# Tuning a minibinder against Rickettsia RMA_0160

The target is UPF0335 protein RMA_0160 from Rickettsia massiliae: MSEVVVKEQLEQYISKIERLEQEKADLSQEVKDIFQDASSHGFDVKAMKSILKLKKLDKDKLAEQDAMLELYRDTLGI

The starting design is a minibinder of 87 residues: SNYEMTEEQEQELAELDAEIEELIKESGLKLKVVLQFDEDEGEIDLFLISDKGEVLVESVPVDEMDKLPEVGKEMIEEFKKEEEANQ

Folding the sequences together gives this model.
């Protein structure tokens, strides 16, 4: 493999890594910006994070409630 | 802020981030991880985000951040169970 080809391959790998690192930094900043924006509009960021933690625990219960609601609506014709 | 991380803790967090990314890669799932220091609570927030936009969050105290890979592994398993159930 020639030195020119090796140099071009190395530059391509470095460029891909730099893009991915920038995308990760952008994602992290976007999460931070969303919470800061919510806080500026009066939302409680601690409470928002707690809701995100709770969604894991209540997912099955929500699906059961949705299924029950659909059954009752079908039964009543609404 | 009320809490600050030392340079050693910042380096440790970067290493833990890389470790969790390796766990995600091994899982075969399309997930992204974001680790953020919450200065007000003195915690590290671990966000896992799926390509469908689903988000799980767990937090650990900054002085217990060495537990993050185990916490991340449990969160990855939760996404894996959901994906298998939907197939």
């Amino acid at each position: 493999m020639s030195e020119v080809v090796v140099k071009e391959q190395l530059e391509q790998y470095i460029s891909k890594i730099e893009r991915l690192e920038q995308e990760k930094a952008d994602l992290s900043q976007e999460v931070k910006d969303i919470f800061q924006d919510a806080s500026s509009h009066g939302f409680d960021v601690k409470a928002m994070k707690s809701i995100l933690k709770l969604k894991k625990l209540d997912k099955d219960k929500l699906a059961e409630q949705d299924a029950m609601l659909e059954l009752y609506r079908d039964t009543l014709g609404i | 802020s009320n809490y600050e991380m030392t340079e050693e803790q910042e380096q440790e967090l970067a290493e833990l981030d890389a470790e969790i990314e390796e766990l995600i890669k091994e899982s075969g799932l399309k997930l992204k991880v974001v680790l953020q220091f919450d200065e007000d609570e003195g915690e590290i927030d671990l966000f896992l985000i799926s390509d469908k936009g689903e988000v799980l969050v767990e937090s650990v105290p900054v002085d217990e951040m060495d537990k993050l890979p185990e916490v991340g592994k449990e969160m990855i398993e939760e996404f894996k169970k959901e994906e298998e159930a939907n197939q």

The site is largely helical. The target offers hydrophobic side chains at Leu27, Val31, Phe35 and Leu52, along with many lysines, including Lys24, Lys46, Lys49, Lys53 and Lys56. The binder meets this surface with three strands and parts of two helices and a loop.

All structures and binding outcomes here are computational estimates, and none has been measured. Each candidate makes one substitution in the parent sequence, meaning the best design so far, and is compared with it.

## 1. What does a shorter acid do at position 54?

The modelled interface is essentially unchanged by p.Glu54Asp, in the binder's third strand. Glu54 forms a salt bridge with target Lys59. Aspartate offers the same charge with less reach, but this candidate cannot be placed reliably on the target, so the fate of the bridge is unknown. The parent sequence stays.

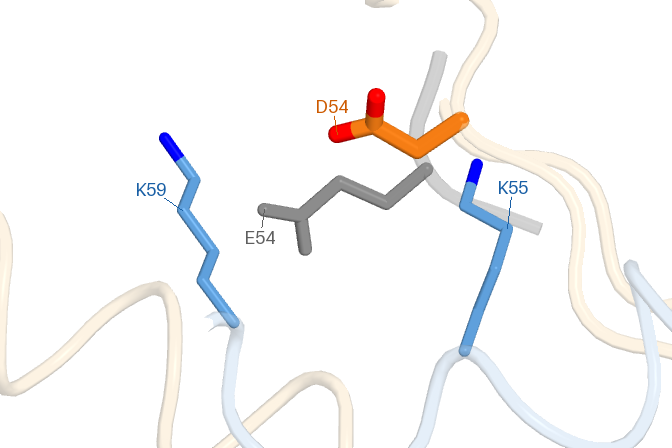
Close-up of p.Glu54Asp, with the old side chain in gray, the new one in orange, and target Lys55 and Lys59 in blue. Dashes in these pictures mark polar contacts in a single prediction; only those that persist from model to model count as bonds in the text.

## 2. How does an aromatic ring fare at position 38?

The first-strand substitution p.Asp38Tyr is computed to be unfavorable and is dropped. Asp38 pairs with the positive charge of target Lys49, which neutral tyrosine cannot do. The lost salt bridge or the added bulk may be responsible, though there is no dependable model of the new complex to tell them apart.

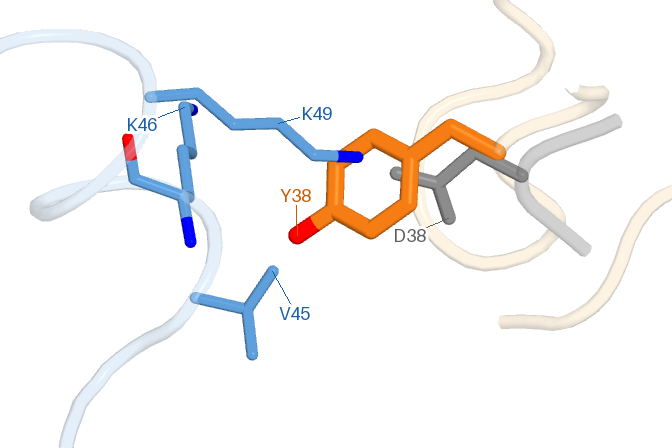
The p.Asp38Tyr substitution with target Val45, Lys46 and Lys49.

## 3. What happens when position 33 takes a charge?

With p.Val33Glu, the modelled interface holds level, so valine stays. In the first strand, Val33 only grazes target Lys24, whereas glutamate forms a salt bridge with it. Nearby packing shifts, and binder Glu41 loses its packing and salt bridge with target Lys46, so gains and losses may cancel.

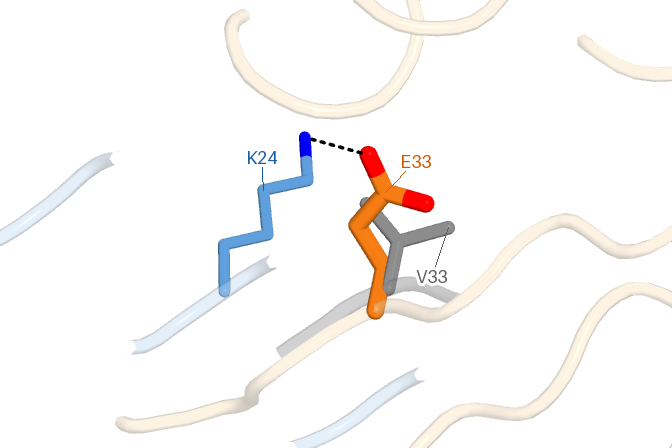
The p.Val33Glu substitution beside target Lys24.

## 4. What does tryptophan do at position 17?

The first-helix substitution p.Asp17Trp is computed to be about neutral and is not kept. It removes an acid that pairs with target Lys24, and the new binding arrangement is uncertain. Binder Glu21 also pairs with that lysine in the parent sequence, which may make Asp17 dispensable.

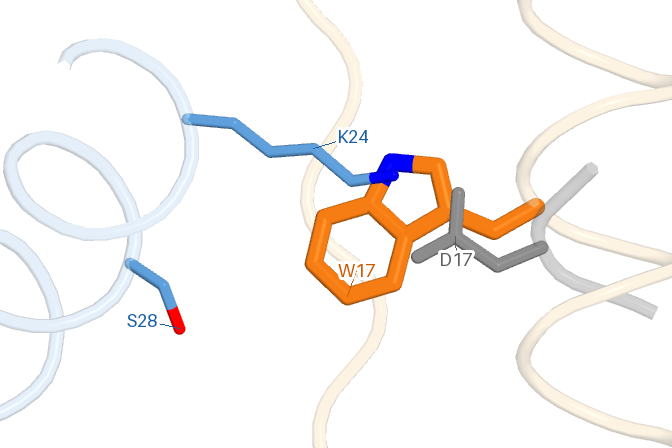
Target Lys24 and Ser28 in a close-up of p.Asp17Trp.

## 5. Does the charge at position 58 matter?

Removing it through p.Glu58Gln leaves the modelled interface much as it was. Third-strand Glu58 makes only glancing contact with target Lys53 and Lys56, while the similarly sized glutamine rests against Lys56. Binder Val55 gains packing with target Leu52 and a backbone hydrogen bond to target Lys55, but packing is lost at target Val31, Lys46 and Lys49. The exchange appears even, and Glu58 remains.

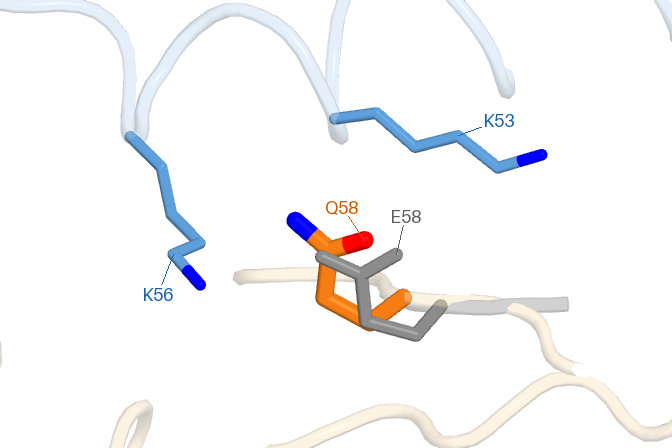
The p.Glu58Gln substitution with target Lys53 and Lys56.

## 6. How does tyrosine compare with glutamate at position 54?

No appreciable change is computed for p.Glu54Tyr, and the parent sequence stands. The ring lies against target Lys59 in place of the old salt bridge. Binder Glu82 also loses its bridge to that lysine and instead hydrogen bonds to the backbone of target Asp60, close to a like charge. Since glutamate, aspartate and tyrosine fare alike, position 54 seems to contribute little.

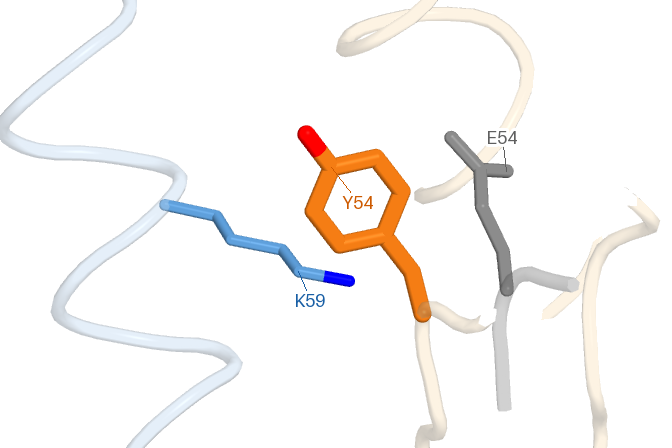
Close-up of p.Glu54Tyr and target Lys59.

## 7. What follows when position 36 turns hydrophobic?

The modelled interface improves with p.Gln36Leu, and this candidate becomes the parent sequence. In the first strand, Gln36 hydrogen bonds to the side chain and backbone of target Ser28 and sits against target Val31. Leucine gives up the hydrogen bonds and keeps the Val31 contact.

A plausible reason is that burying a polar amide means stripping away its water, a cost that hydrogen bonds do not always repay. Leucine can cover the target's valine without that penalty.

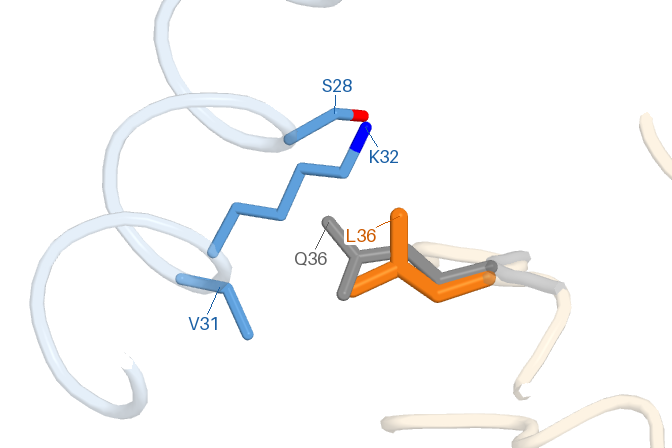
The p.Gln36Leu substitution with target Ser28, Val31 and Lys32.

## 8. How does a larger hydrophobic residue fare at position 36?

With p.Leu36Phe, the modelled interface deteriorates, so leucine is retained. Leu36 nestles against target Val31, but the phenylalanine candidate has no trustworthy placement to compare. Both residues are nonpolar, which suggests that the size or flat shape of the ring is the difficulty.

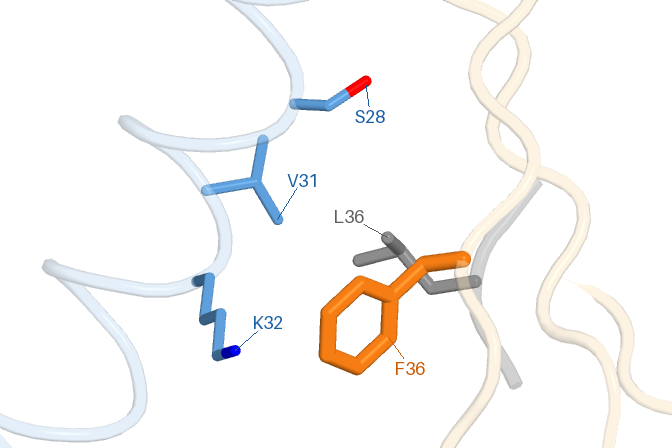
Target Ser28, Val31 and Lys32 in a close-up of p.Leu36Phe.

## 9. What if position 56 has no side chain?

The third-strand substitution p.Leu56Gly is computed to be slightly favorable and is carried forward. Binder Leu56 leans on target Lys56, which glycine hardly reaches. That lysine loses its salt bridge with binder Glu58, but gains packing with Phe79 and a salt bridge with Glu82 of the binder. Removing the side chain may give these new partners access, though the benefit is small.

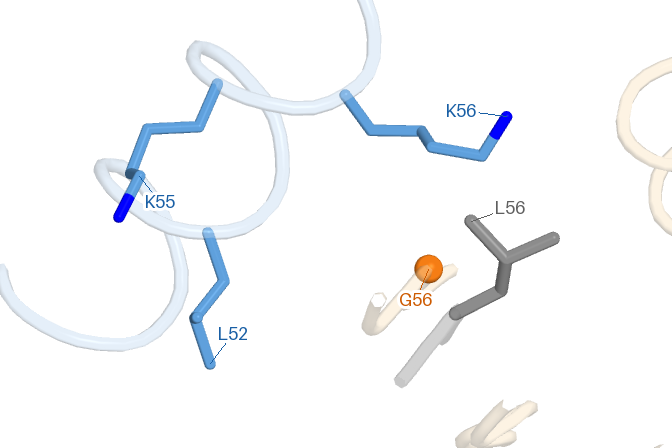
The p.Leu56Gly substitution with target Leu52, Lys55 and Lys56.

## 10. What does a positive charge do at position 36?

The modelled interface deteriorates sharply with p.Leu36Lys, which is discarded. In the current parent sequence, Leu36 contacts both Val31 and Lys32 of the target. Lysine would bring a charge next to a hydrophobic residue and another positive side chain. That mismatch is a likely cause, although the prediction settles on no reliable binding arrangement.

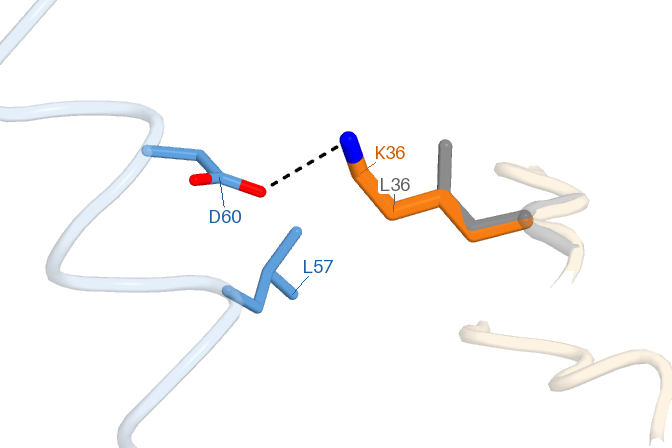
Close-up of p.Leu36Lys, with the old binder overlaid on the new pose and target Leu57 and Asp60 drawn.

## 11. Does an acid near the binder's C terminus make a difference?

The computed effect of p.Ala85Glu is negligible, and alanine stays. Ala85, in the second helix, has no consistent contact with the target, and glutamate merely brushes target Ala63. Elsewhere, binder Glu54 gains packing with target Lys59, while binder Ser59 loses its hydrogen bond to target Lys53. The position is probably too peripheral to matter much.

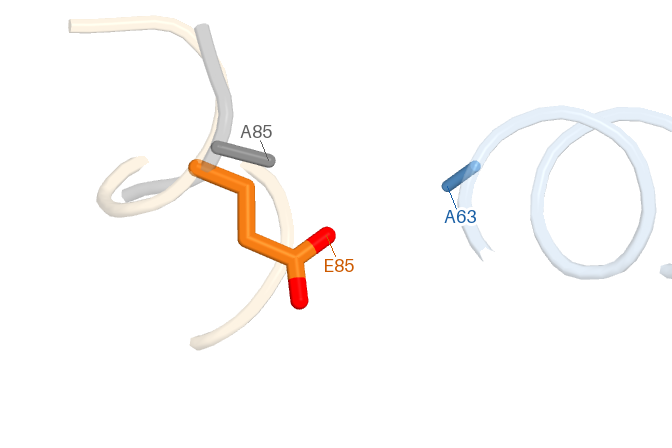
The p.Ala85Glu substitution beside target Ala63.

## 12. What does an extra carbon do at position 57?

The substitution p.Val57Leu is computed to be favorable and joins the parent sequence. From the third strand, Val57 contacts target Leu52 and Lys53. Leucine keeps both and also reaches target Lys49. Lysine has a long hydrocarbon stem beneath its charged tip, so these target residues can form a nonpolar surface that leucine probably covers more fully.

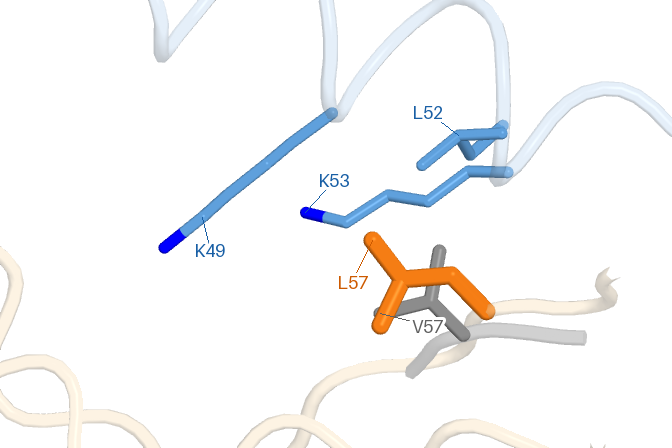
The p.Val57Leu substitution with target Lys49, Leu52 and Lys53.

## 13. How does a small polar residue fare at position 36?

Under p.Leu36Ser the modelled interface deteriorates, and Leu36 is kept. Serine gives up leucine's packing against target Val31 and Lys32, leaving only a faint touch on the latter. The backbone hydrogen bond from binder Val33 to target Lys24 also disappears, as does the contact of binder Val55 with target Leu52. New contacts from binder Glu58 and Glu78, with target Lys55 and Leu57 respectively, apparently do not compensate.

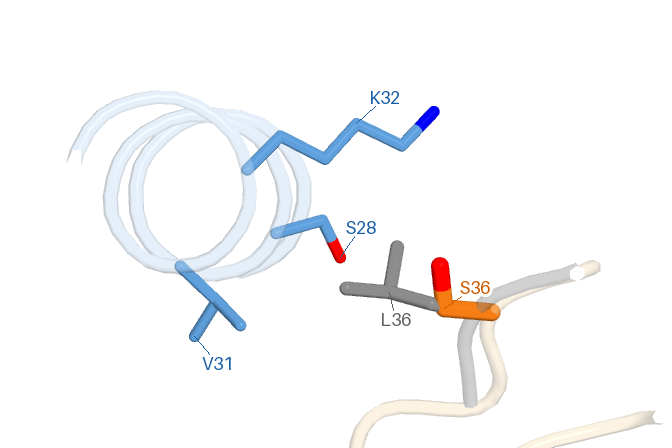
Close-up of p.Leu36Ser with target Ser28, Val31 and Lys32.

## 14. What does a hydroxyl change at position 47?

The modelled interface neither improves nor deteriorates appreciably with p.Phe47Tyr, so phenylalanine remains. Either ring extends from the second strand to meet target Val31 and Phe35, suggesting that the shared aromatic surface is what counts. Binder Val55 loses contact with target Leu52. Binder Glu78 and Lys81 gain salt bridges with target Lys61 and Asp58 respectively, though Glu78 also approaches the like charge of Asp58.

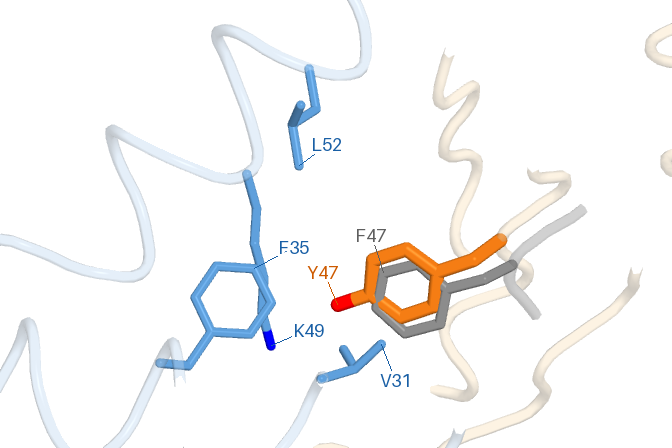
The p.Phe47Tyr substitution with target Val31, Phe35, Lys49 and Leu52.

## 15. How does phenylalanine compare with leucine at position 57?

The candidate carrying p.Leu57Phe is computed to be unfavorable and is set aside. The ring meets target Lys49, Leu52 and Lys53 just as leucine does, so its direct partners do not explain the result. Binder Val33 loses its backbone hydrogen bond to target Lys24, and binder Val55 leaves target Leu52, while binder Glu21 and Glu58 gain contacts. The bulkier ring may nudge the strands out of their preferred fit.

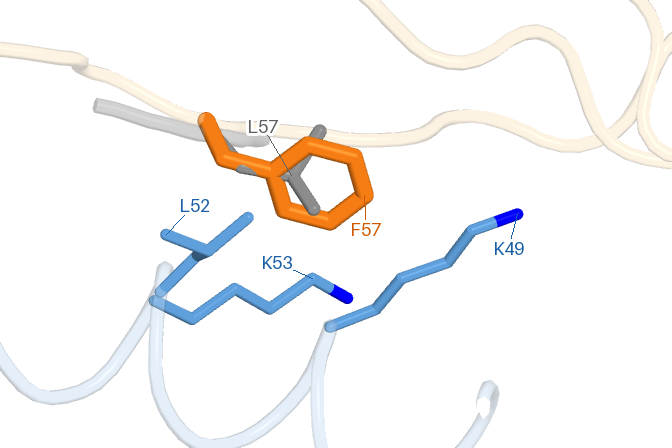
Target Lys49, Leu52 and Lys53 in a close-up of p.Leu57Phe.

## What this target wants from a binder

The best design carries p.Gln36Leu + p.Leu56Gly + p.Val57Leu: SNYEMTEEQEQELAELDAEIEELIKESGLKLKVVLLFDEDEGEIDLFLISDKGEVGLESVPVDEMDKLPEVGKEMIEEFKKEEEANQ

Its modelled interface improves greatly on the starting design and is predicted with moderate confidence.

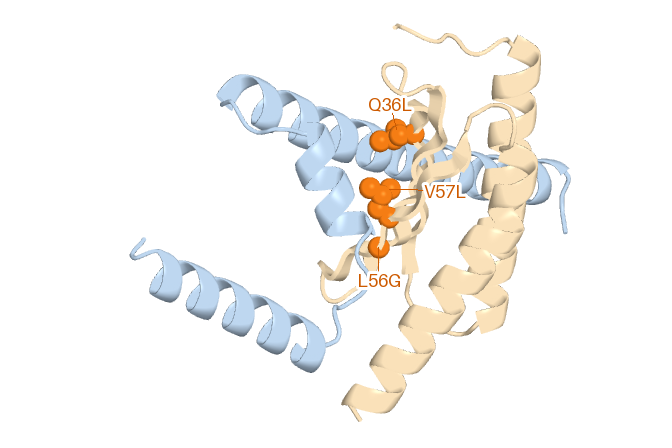
The whole final complex, with the target in pale blue, the binder in pale orange, and side chains that differ from the start as orange spheres.

The predictions favor medium-sized aliphatic side chains at binder positions 36 and 57. Leucine is the best residue tried at both, meeting target Val31 and Lys32 from position 36, and target Lys49, Leu52 and Lys53 from position 57. Binder position 47 covers target Val31 and Phe35 about equally well with phenylalanine or tyrosine, and glycine has a slight edge over leucine at position 56.

Around this core, binder acids meet target lysines: Asp17 and Glu21 pair with Lys24, and Asp38 and Asp45 with Lys49. Asp38 looks worth keeping, although only tyrosine is tried in its place. The substitutions tried at binder positions 17, 33, 54, 58 and 85 make little computed difference, even when they add a salt bridge.

The predictions argue against phenylalanine at position 36 or 57, against polar residues at position 36, and most strongly against lysine there.